# Substitutions in a minibinder against a Duganella phosphopantetheinyl transferase

The site posed a mixed chemical problem: aromatic and aliphatic side chains lay among charged groups, so a binder had to cover nonpolar surface without stranding polar atoms away from water. The target was a 4'-phosphopantetheinyl transferase superfamily protein from Duganella, and the binder was a helical protein of 85 residues. All structures and effects here were predicted by computation, and none was checked by experiment.

Target sequence: MNNLCVVLCVALPDEYHPAALERRLRRRLDRPTLDRIDRLRQPVDRLRSMLGRLLLRHGLRLRGLDDDAGVTIGHYGKPRLVDGTAEFNLSHAGRWVVCAISQTAVGVDVEQMRPFDLVLAWRFFHRRECAALAVQPAAAQHDYFFRLWTAKEAYMKALGLGFQRDMASFSVAPRADLHVALDDPQVSSQPYMLSHLELDPGYRLALCRQGQPVQVLPVTLDHLLSLTIIH

Starting binder: MITEEELKEKIEELKEEKEEAKLHSESKEELWDKMHKVAEVVDELEEFVYENGKSEEYYEEVLDELFEIFDEFYKILWEVYGYYY

Each mutant was built from and compared with the template, the best design so far. Substitutions always refer to the binder.

## Lys28→Arg/Glu29→Tyr/Tyr85→Ala

This mutant was predicted to be deleterious. In helix 2, Arg28 kept the salt bridge to target Glu111 but lost a hydrogen bond to the target's His92 backbone, while Tyr29 gave up the salt bridge to target Arg48. These losses may have outweighed the new backbone hydrogen bond from terminal Ala85 to His92.

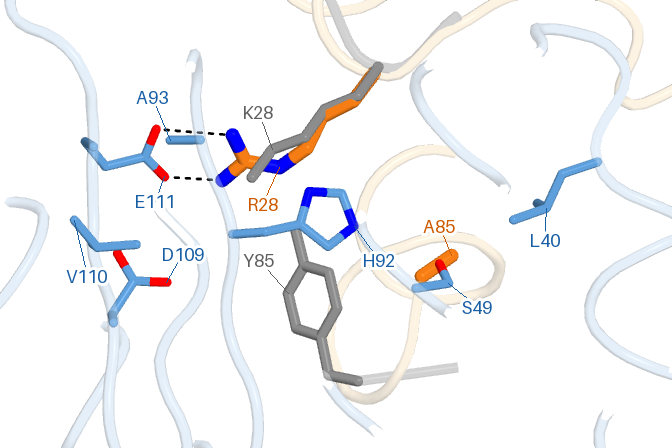
Tyr85→Ala and Lys28→Arg are overlaid near target His92 and Glu111, with old side chains gray, new ones orange and target residues blue. Each close-up shows one of several predicted models, with close polar atoms joined by dashes; the text follows the consensus of the predictions, so the two can differ.

## Ser25→Asp/Tyr85→Ile

The predicted effect was neutral. Loop residue Asp25 added a salt bridge to target Arg41, and Ile85, like the tyrosine, only grazed the target. Binder Trp78 lost its hydrogen bond to target Glu153, possibly offsetting the gain.

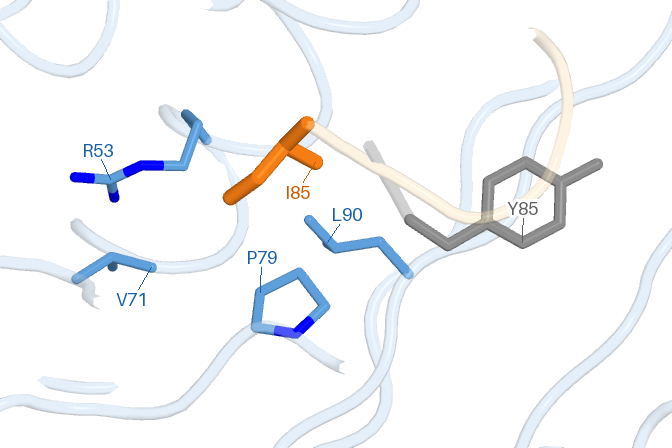
Tyr85→Ile is overlaid near target Pro79 and Leu90.

## Glu29→Asp/Tyr81→Asn

This pair was predicted to be neutral. The shorter Asp29 paired with target Arg114 instead of Arg48 and escaped the like charge of target Asp45. In helix 3, Asn81 exchanged contact with Asp45 for a backbone hydrogen bond to target His92. The trades apparently balanced.

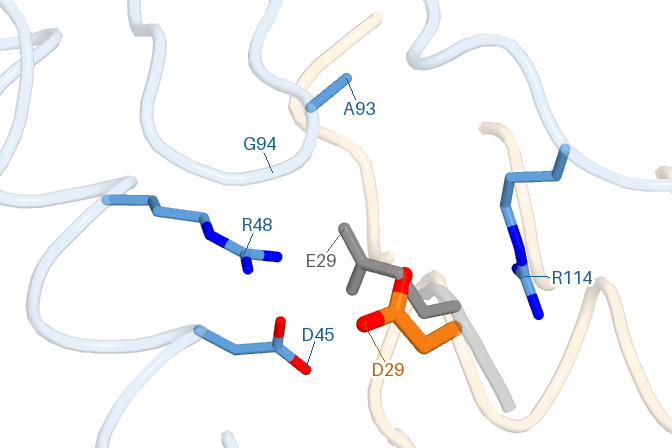
Glu29→Asp is shown with target Asp45, Arg48 and Arg114.

## Glu26→Arg/Gly82→Ala

These loop substitutions were neutral in the prediction. Position 26, previously marginal, now placed a positive charge near target Arg41, while Ala82 brushed target Gly77 where glycine had made no lasting contact. Neither added a substantial attraction.

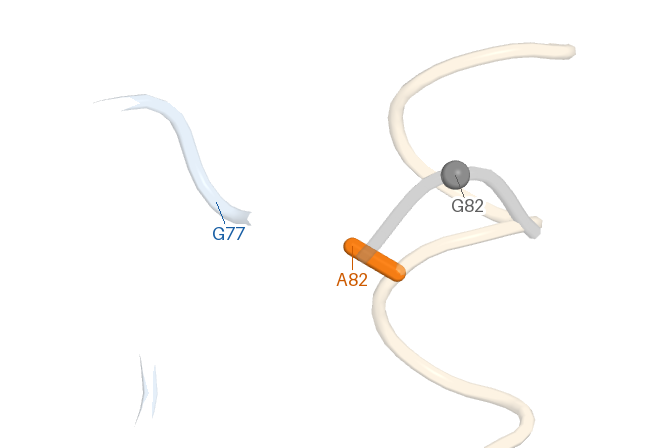
Gly82→Ala is shown beside target Gly77.

## Asp43→Leu/Tyr85→Phe

A neutral outcome was predicted. Leu43 removed a negative charge near target Asp117 and rested against target Val119, and the Phe85 backbone hydrogen-bonded to target Ser91 and Lys157. These favorable-looking contacts did not explain the lack of improvement.

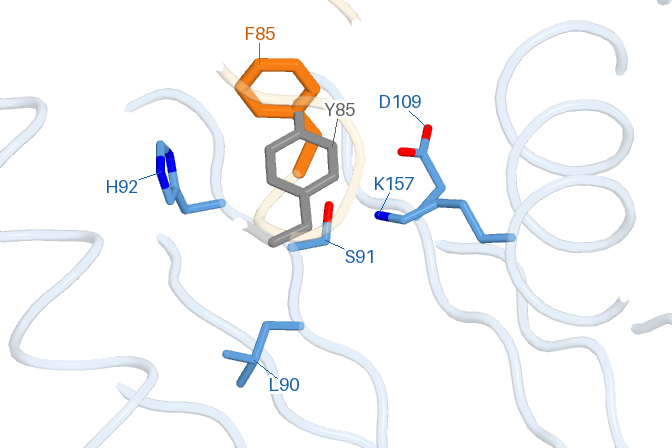
Tyr85→Phe is overlaid near target Ser91 and Lys157.

## Phe67→Tyr/Tyr74→Leu

These helix 3 substitutions were predicted to be deleterious. Tyr67 added contact with target Leu120. Leu74 still met target Phe124, Trp149 and Phe163, but had no hydroxyl to hydrogen-bond to target Glu153. An aromatic patch containing a carboxylate plausibly suited tyrosine better, although neither substitution was tested alone.

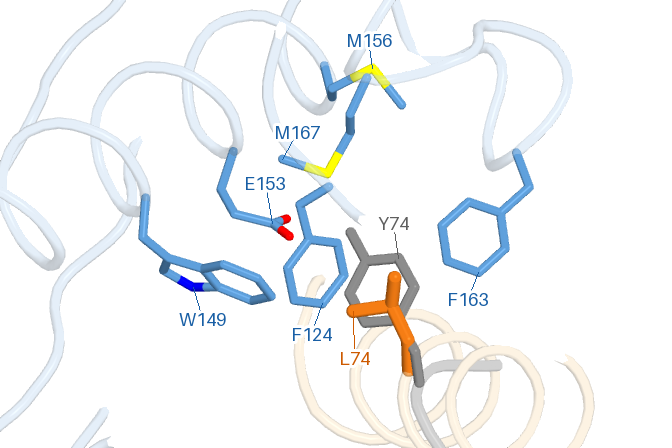
Tyr74→Leu is shown among target Phe124, Trp149, Glu153 and Phe163.

## His36→Asn/Glu46→Phe/Asp71→Met

This combination was predicted to be beneficial and became the template. Asn36 left target Pro115, stayed against target Phe116 and gained a hydrogen bond to the target's Asp117 backbone. Met71 replaced a salt bridge to target Arg123 with nonpolar contact to target Phe124. Phe46 made no stable contact, where glutamate had skimmed target Trp122.

Binder Trp32 and Met35 also gained contacts with the target's aromatic residues while losing some others. Better coverage of those rings may explain the benefit, but no single substitution could be credited.

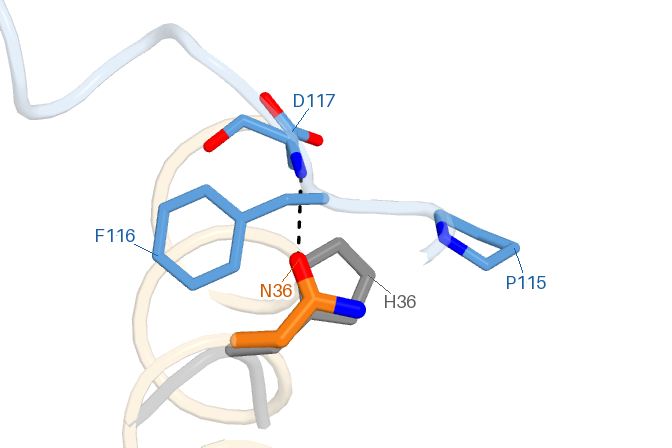
His36→Asn is shown beside target Pro115, Phe116 and Asp117.

## Ala39→Ile/Phe70→Trp

The prediction was strongly deleterious. Ile39 reached the same target residues as alanine, Asp117 and Leu120, while Trp70 exchanged target Phe116 for Trp149. Binder Met35 lost both of those rings, and binder Trp32 lost target Phe145. The added bulk probably disturbed a closely fitted cluster.

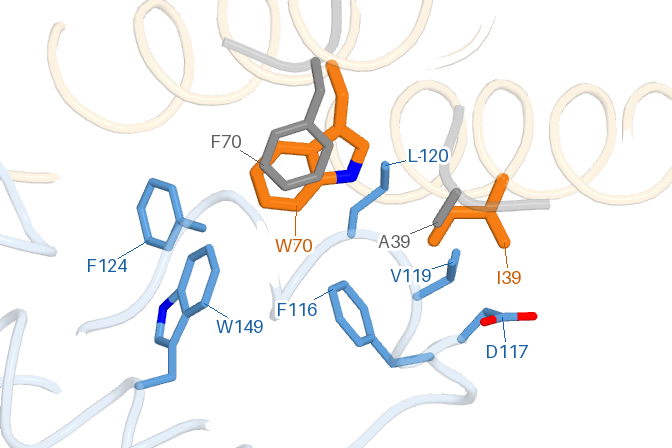
Phe70→Trp and Ala39→Ile are shown with target Phe116, Leu120 and Trp149.

## Lys28→Arg/Asp64→Arg/Tyr85→Trp

Together these were predicted to be neutral. This time Arg28 preserved the bonds to both target His92 and Glu111. Arg64 forfeited a salt bridge to target Arg123, and Trp85 moved from target Leu90 and His92 to Ile37 and Ser49. Arginine at 28 was thus tolerated in this setting, and the lost bridge seemed dispensable.

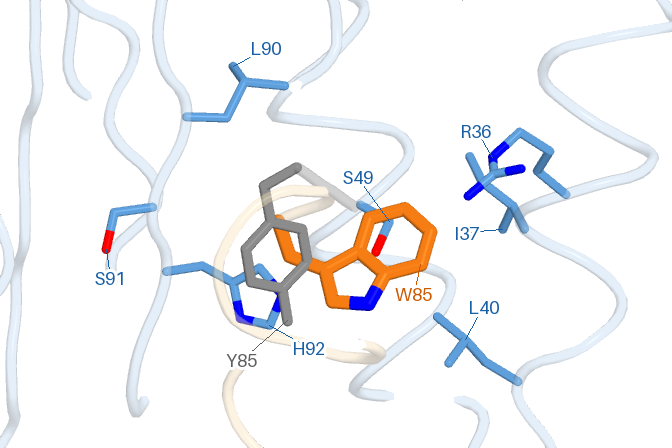
Tyr85→Trp is shown with target Ile37, Ser49, Leu90 and His92.

## Ser25→Glu/Lys28→His/Glu30→Tyr

A deleterious effect was predicted. His28, shorter and usually uncharged, reduced the salt bridge with target Glu111 to a hydrogen bond and lost the bond to target His92. Glu25 loosened contact with target Arg41, and position 30 went from faint contact to nothing steady. Losing the charge at 28 was a plausible cause.

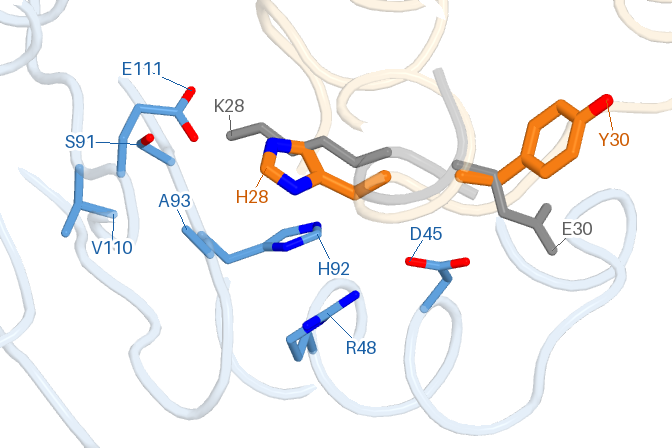
Lys28→His and Glu30→Tyr are shown with target His92, Ala93 and Glu111.

## Val42→Glu/Trp78→Thr

This mutant was deleterious in the prediction. Trp78 had spanned target Glu153, Met156, Lys157, Gly162 and Phe163, a surface that the small threonine hardly reached. Charged Glu42 largely gave up valine's contacts with target Val119 and Leu120. Either loss of nonpolar coverage could have contributed.

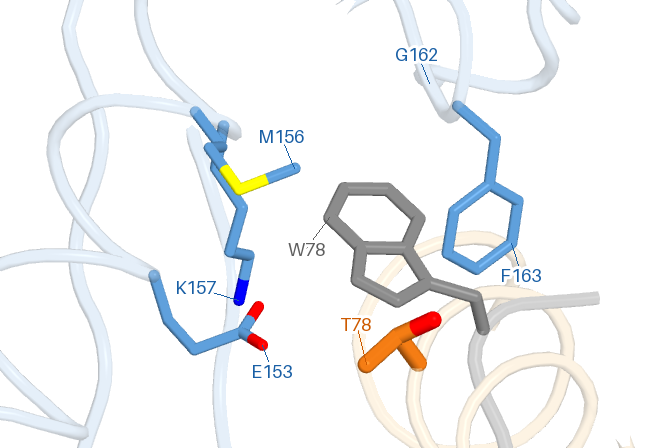
Trp78→Thr is shown with target Glu153, Met156 and Phe163.

## Glu30→Ser/Trp32→Phe/Tyr85→Phe

The combined effect was predicted to be neutral. Phe32 lost target Phe145 but retained Phe116, Phe146 and Trp149, suggesting that a smaller ring could serve here. Phe85 kept target Leu90 but released His92, and position 30 contributed little contact before or after.

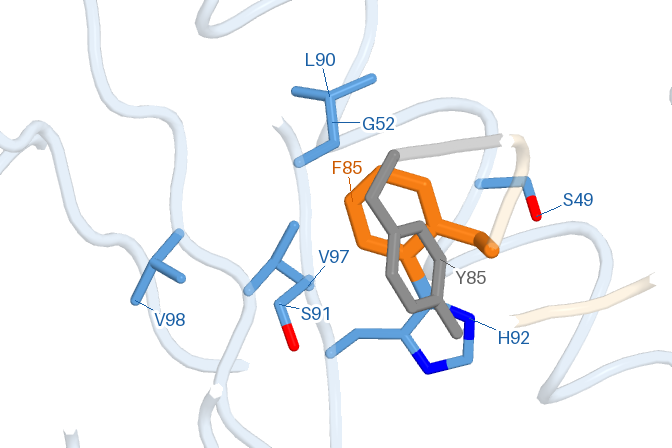
Tyr85→Phe is overlaid near target Leu90 and His92.

## Gly82→Ala/Tyr84→Leu

Predicted to be beneficial, this pair was carried into the template. Both positions in the C-terminal loop had only brushed the target. Now Ala82 lay against target Lys157 and made a backbone hydrogen bond to target Asn89, while Leu84 covered target Leu90, Ser91 and His92. Binder Tyr83 and Tyr85 also gained contacts, suggesting a better-seated tail. Ala82 had appeared earlier in a neutral mutant, so any benefit from it may have depended on context.

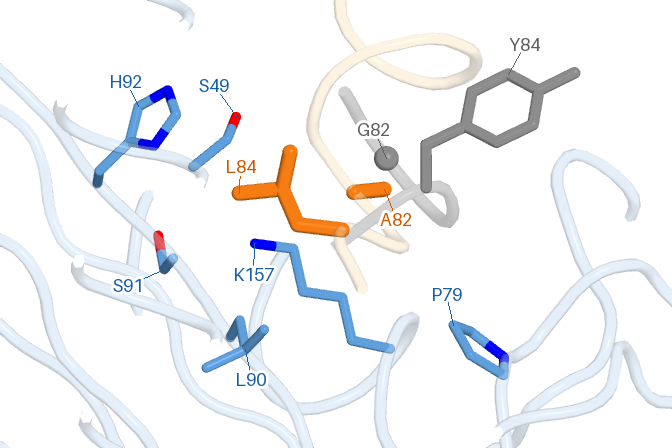
Tyr84→Leu and Gly82→Ala are shown with target Leu90, Ser91, His92 and Lys157.

## Glu40→Lys/Tyr74→Phe/Ala82→Ser

These substitutions were predicted to be deleterious. Phe74 lost the hydrogen bond to target Glu153 and contact with target Phe124. The Ser82 backbone bonded to target Lys157 instead of Asn89, and neighboring tail residues shed contacts. Position 40 stayed peripheral, making the other two likelier causes.

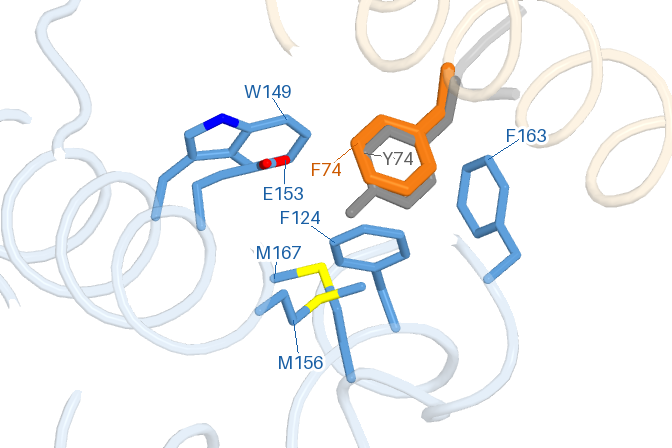
Tyr74→Phe is shown with target Phe124, Glu153 and Met167.

## Phe67→Ile/Leu84→Lys

The predicted outcome was deleterious. Ile67 kept target Arg123 but no longer reached Phe124. Lys84 left the target's Leu90–His92 strand, and binder Ala82 lost its bond to target Asn89. Lysine's charge may have favored water over the surface that leucine had covered.

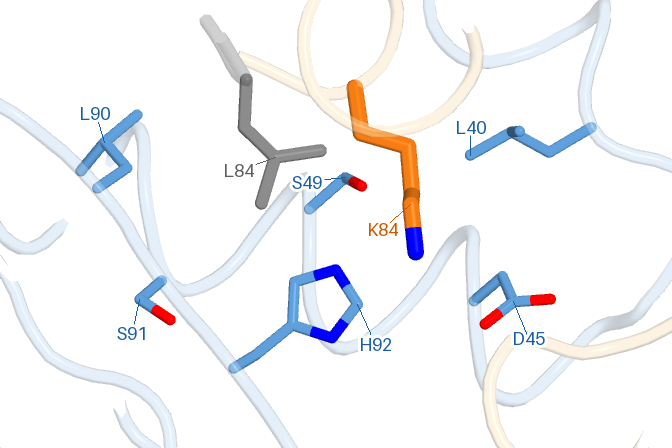
Leu84→Lys is shown with target Leu90, Ser91 and His92.

## Phe70→Met/Tyr74→Phe

This pair was predicted to be deleterious. Met70 traded target Phe116 for Arg123, while Phe74 kept its aromatic neighbors but lost target Glu153. Every mutant lacking the Tyr74 hydroxyl fared worse, suggesting that its hydrogen bond mattered, although each carried other substitutions.

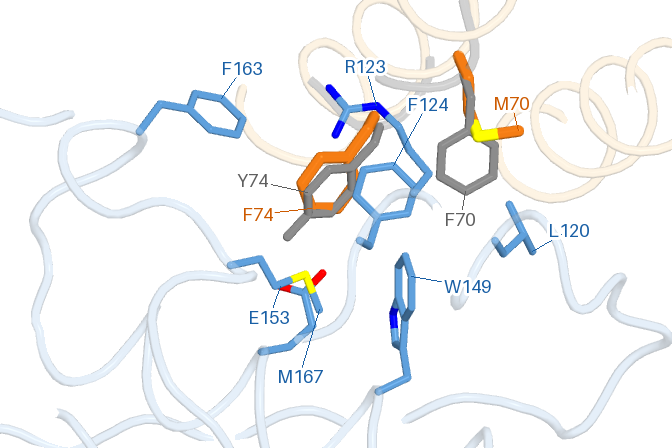
Tyr74→Phe and Phe70→Met are shown with target Arg123, Phe124 and Glu153.

## The final design and what the target favored

The best design was the Gly82→Ala/Tyr84→Leu mutant, which also carried His36→Asn/Glu46→Phe/Asp71→Met. It was predicted to be far better than the start, with a confidently modelled interface.

Final binder: MITEEELKEKIEELKEEKEEAKLHSESKEELWDKMNKVAEVVDELFEFVYENGKSEEYYEEVLDELFEIFMEFYKILWEVYAYLY

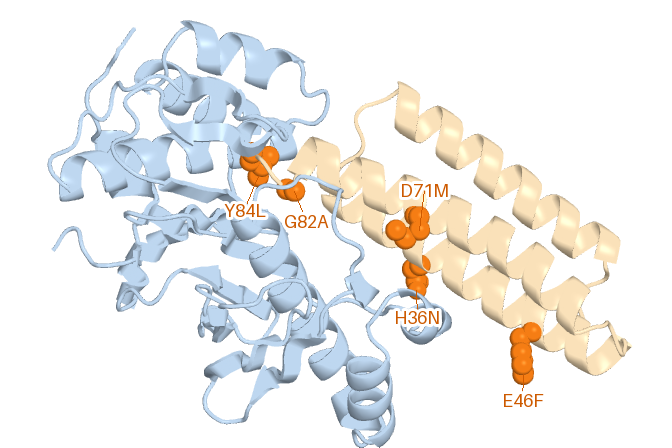
The final complex is shown with the target pale blue, the binder pale orange and side chains that differ from the start as orange spheres.

The predictions favored a closely fitted nonpolar center, with binder Trp32, Met35, Phe67, Phe70, Met71, Tyr74 and Trp78 covering the target's aromatic residues and binder Val42 covering its aliphatic edge. They also favored specific polar partners on the binder: a long positive side chain at 28 for target Glu111, asparagine at 36 for the target's Asp117 backbone, and tyrosine at 74 for target Glu153. The binder's tail did best with small Ala82 and aliphatic Leu84, whereas position 85 tolerated several large side chains.

Because substitutions came in groups, these preferences remained inferences. On the binder, the predictions argued against enlarging 39 and 70 together, shrinking 78, removing the hydroxyl at 74 or the charge at 28, and introducing charge at 42 or 84.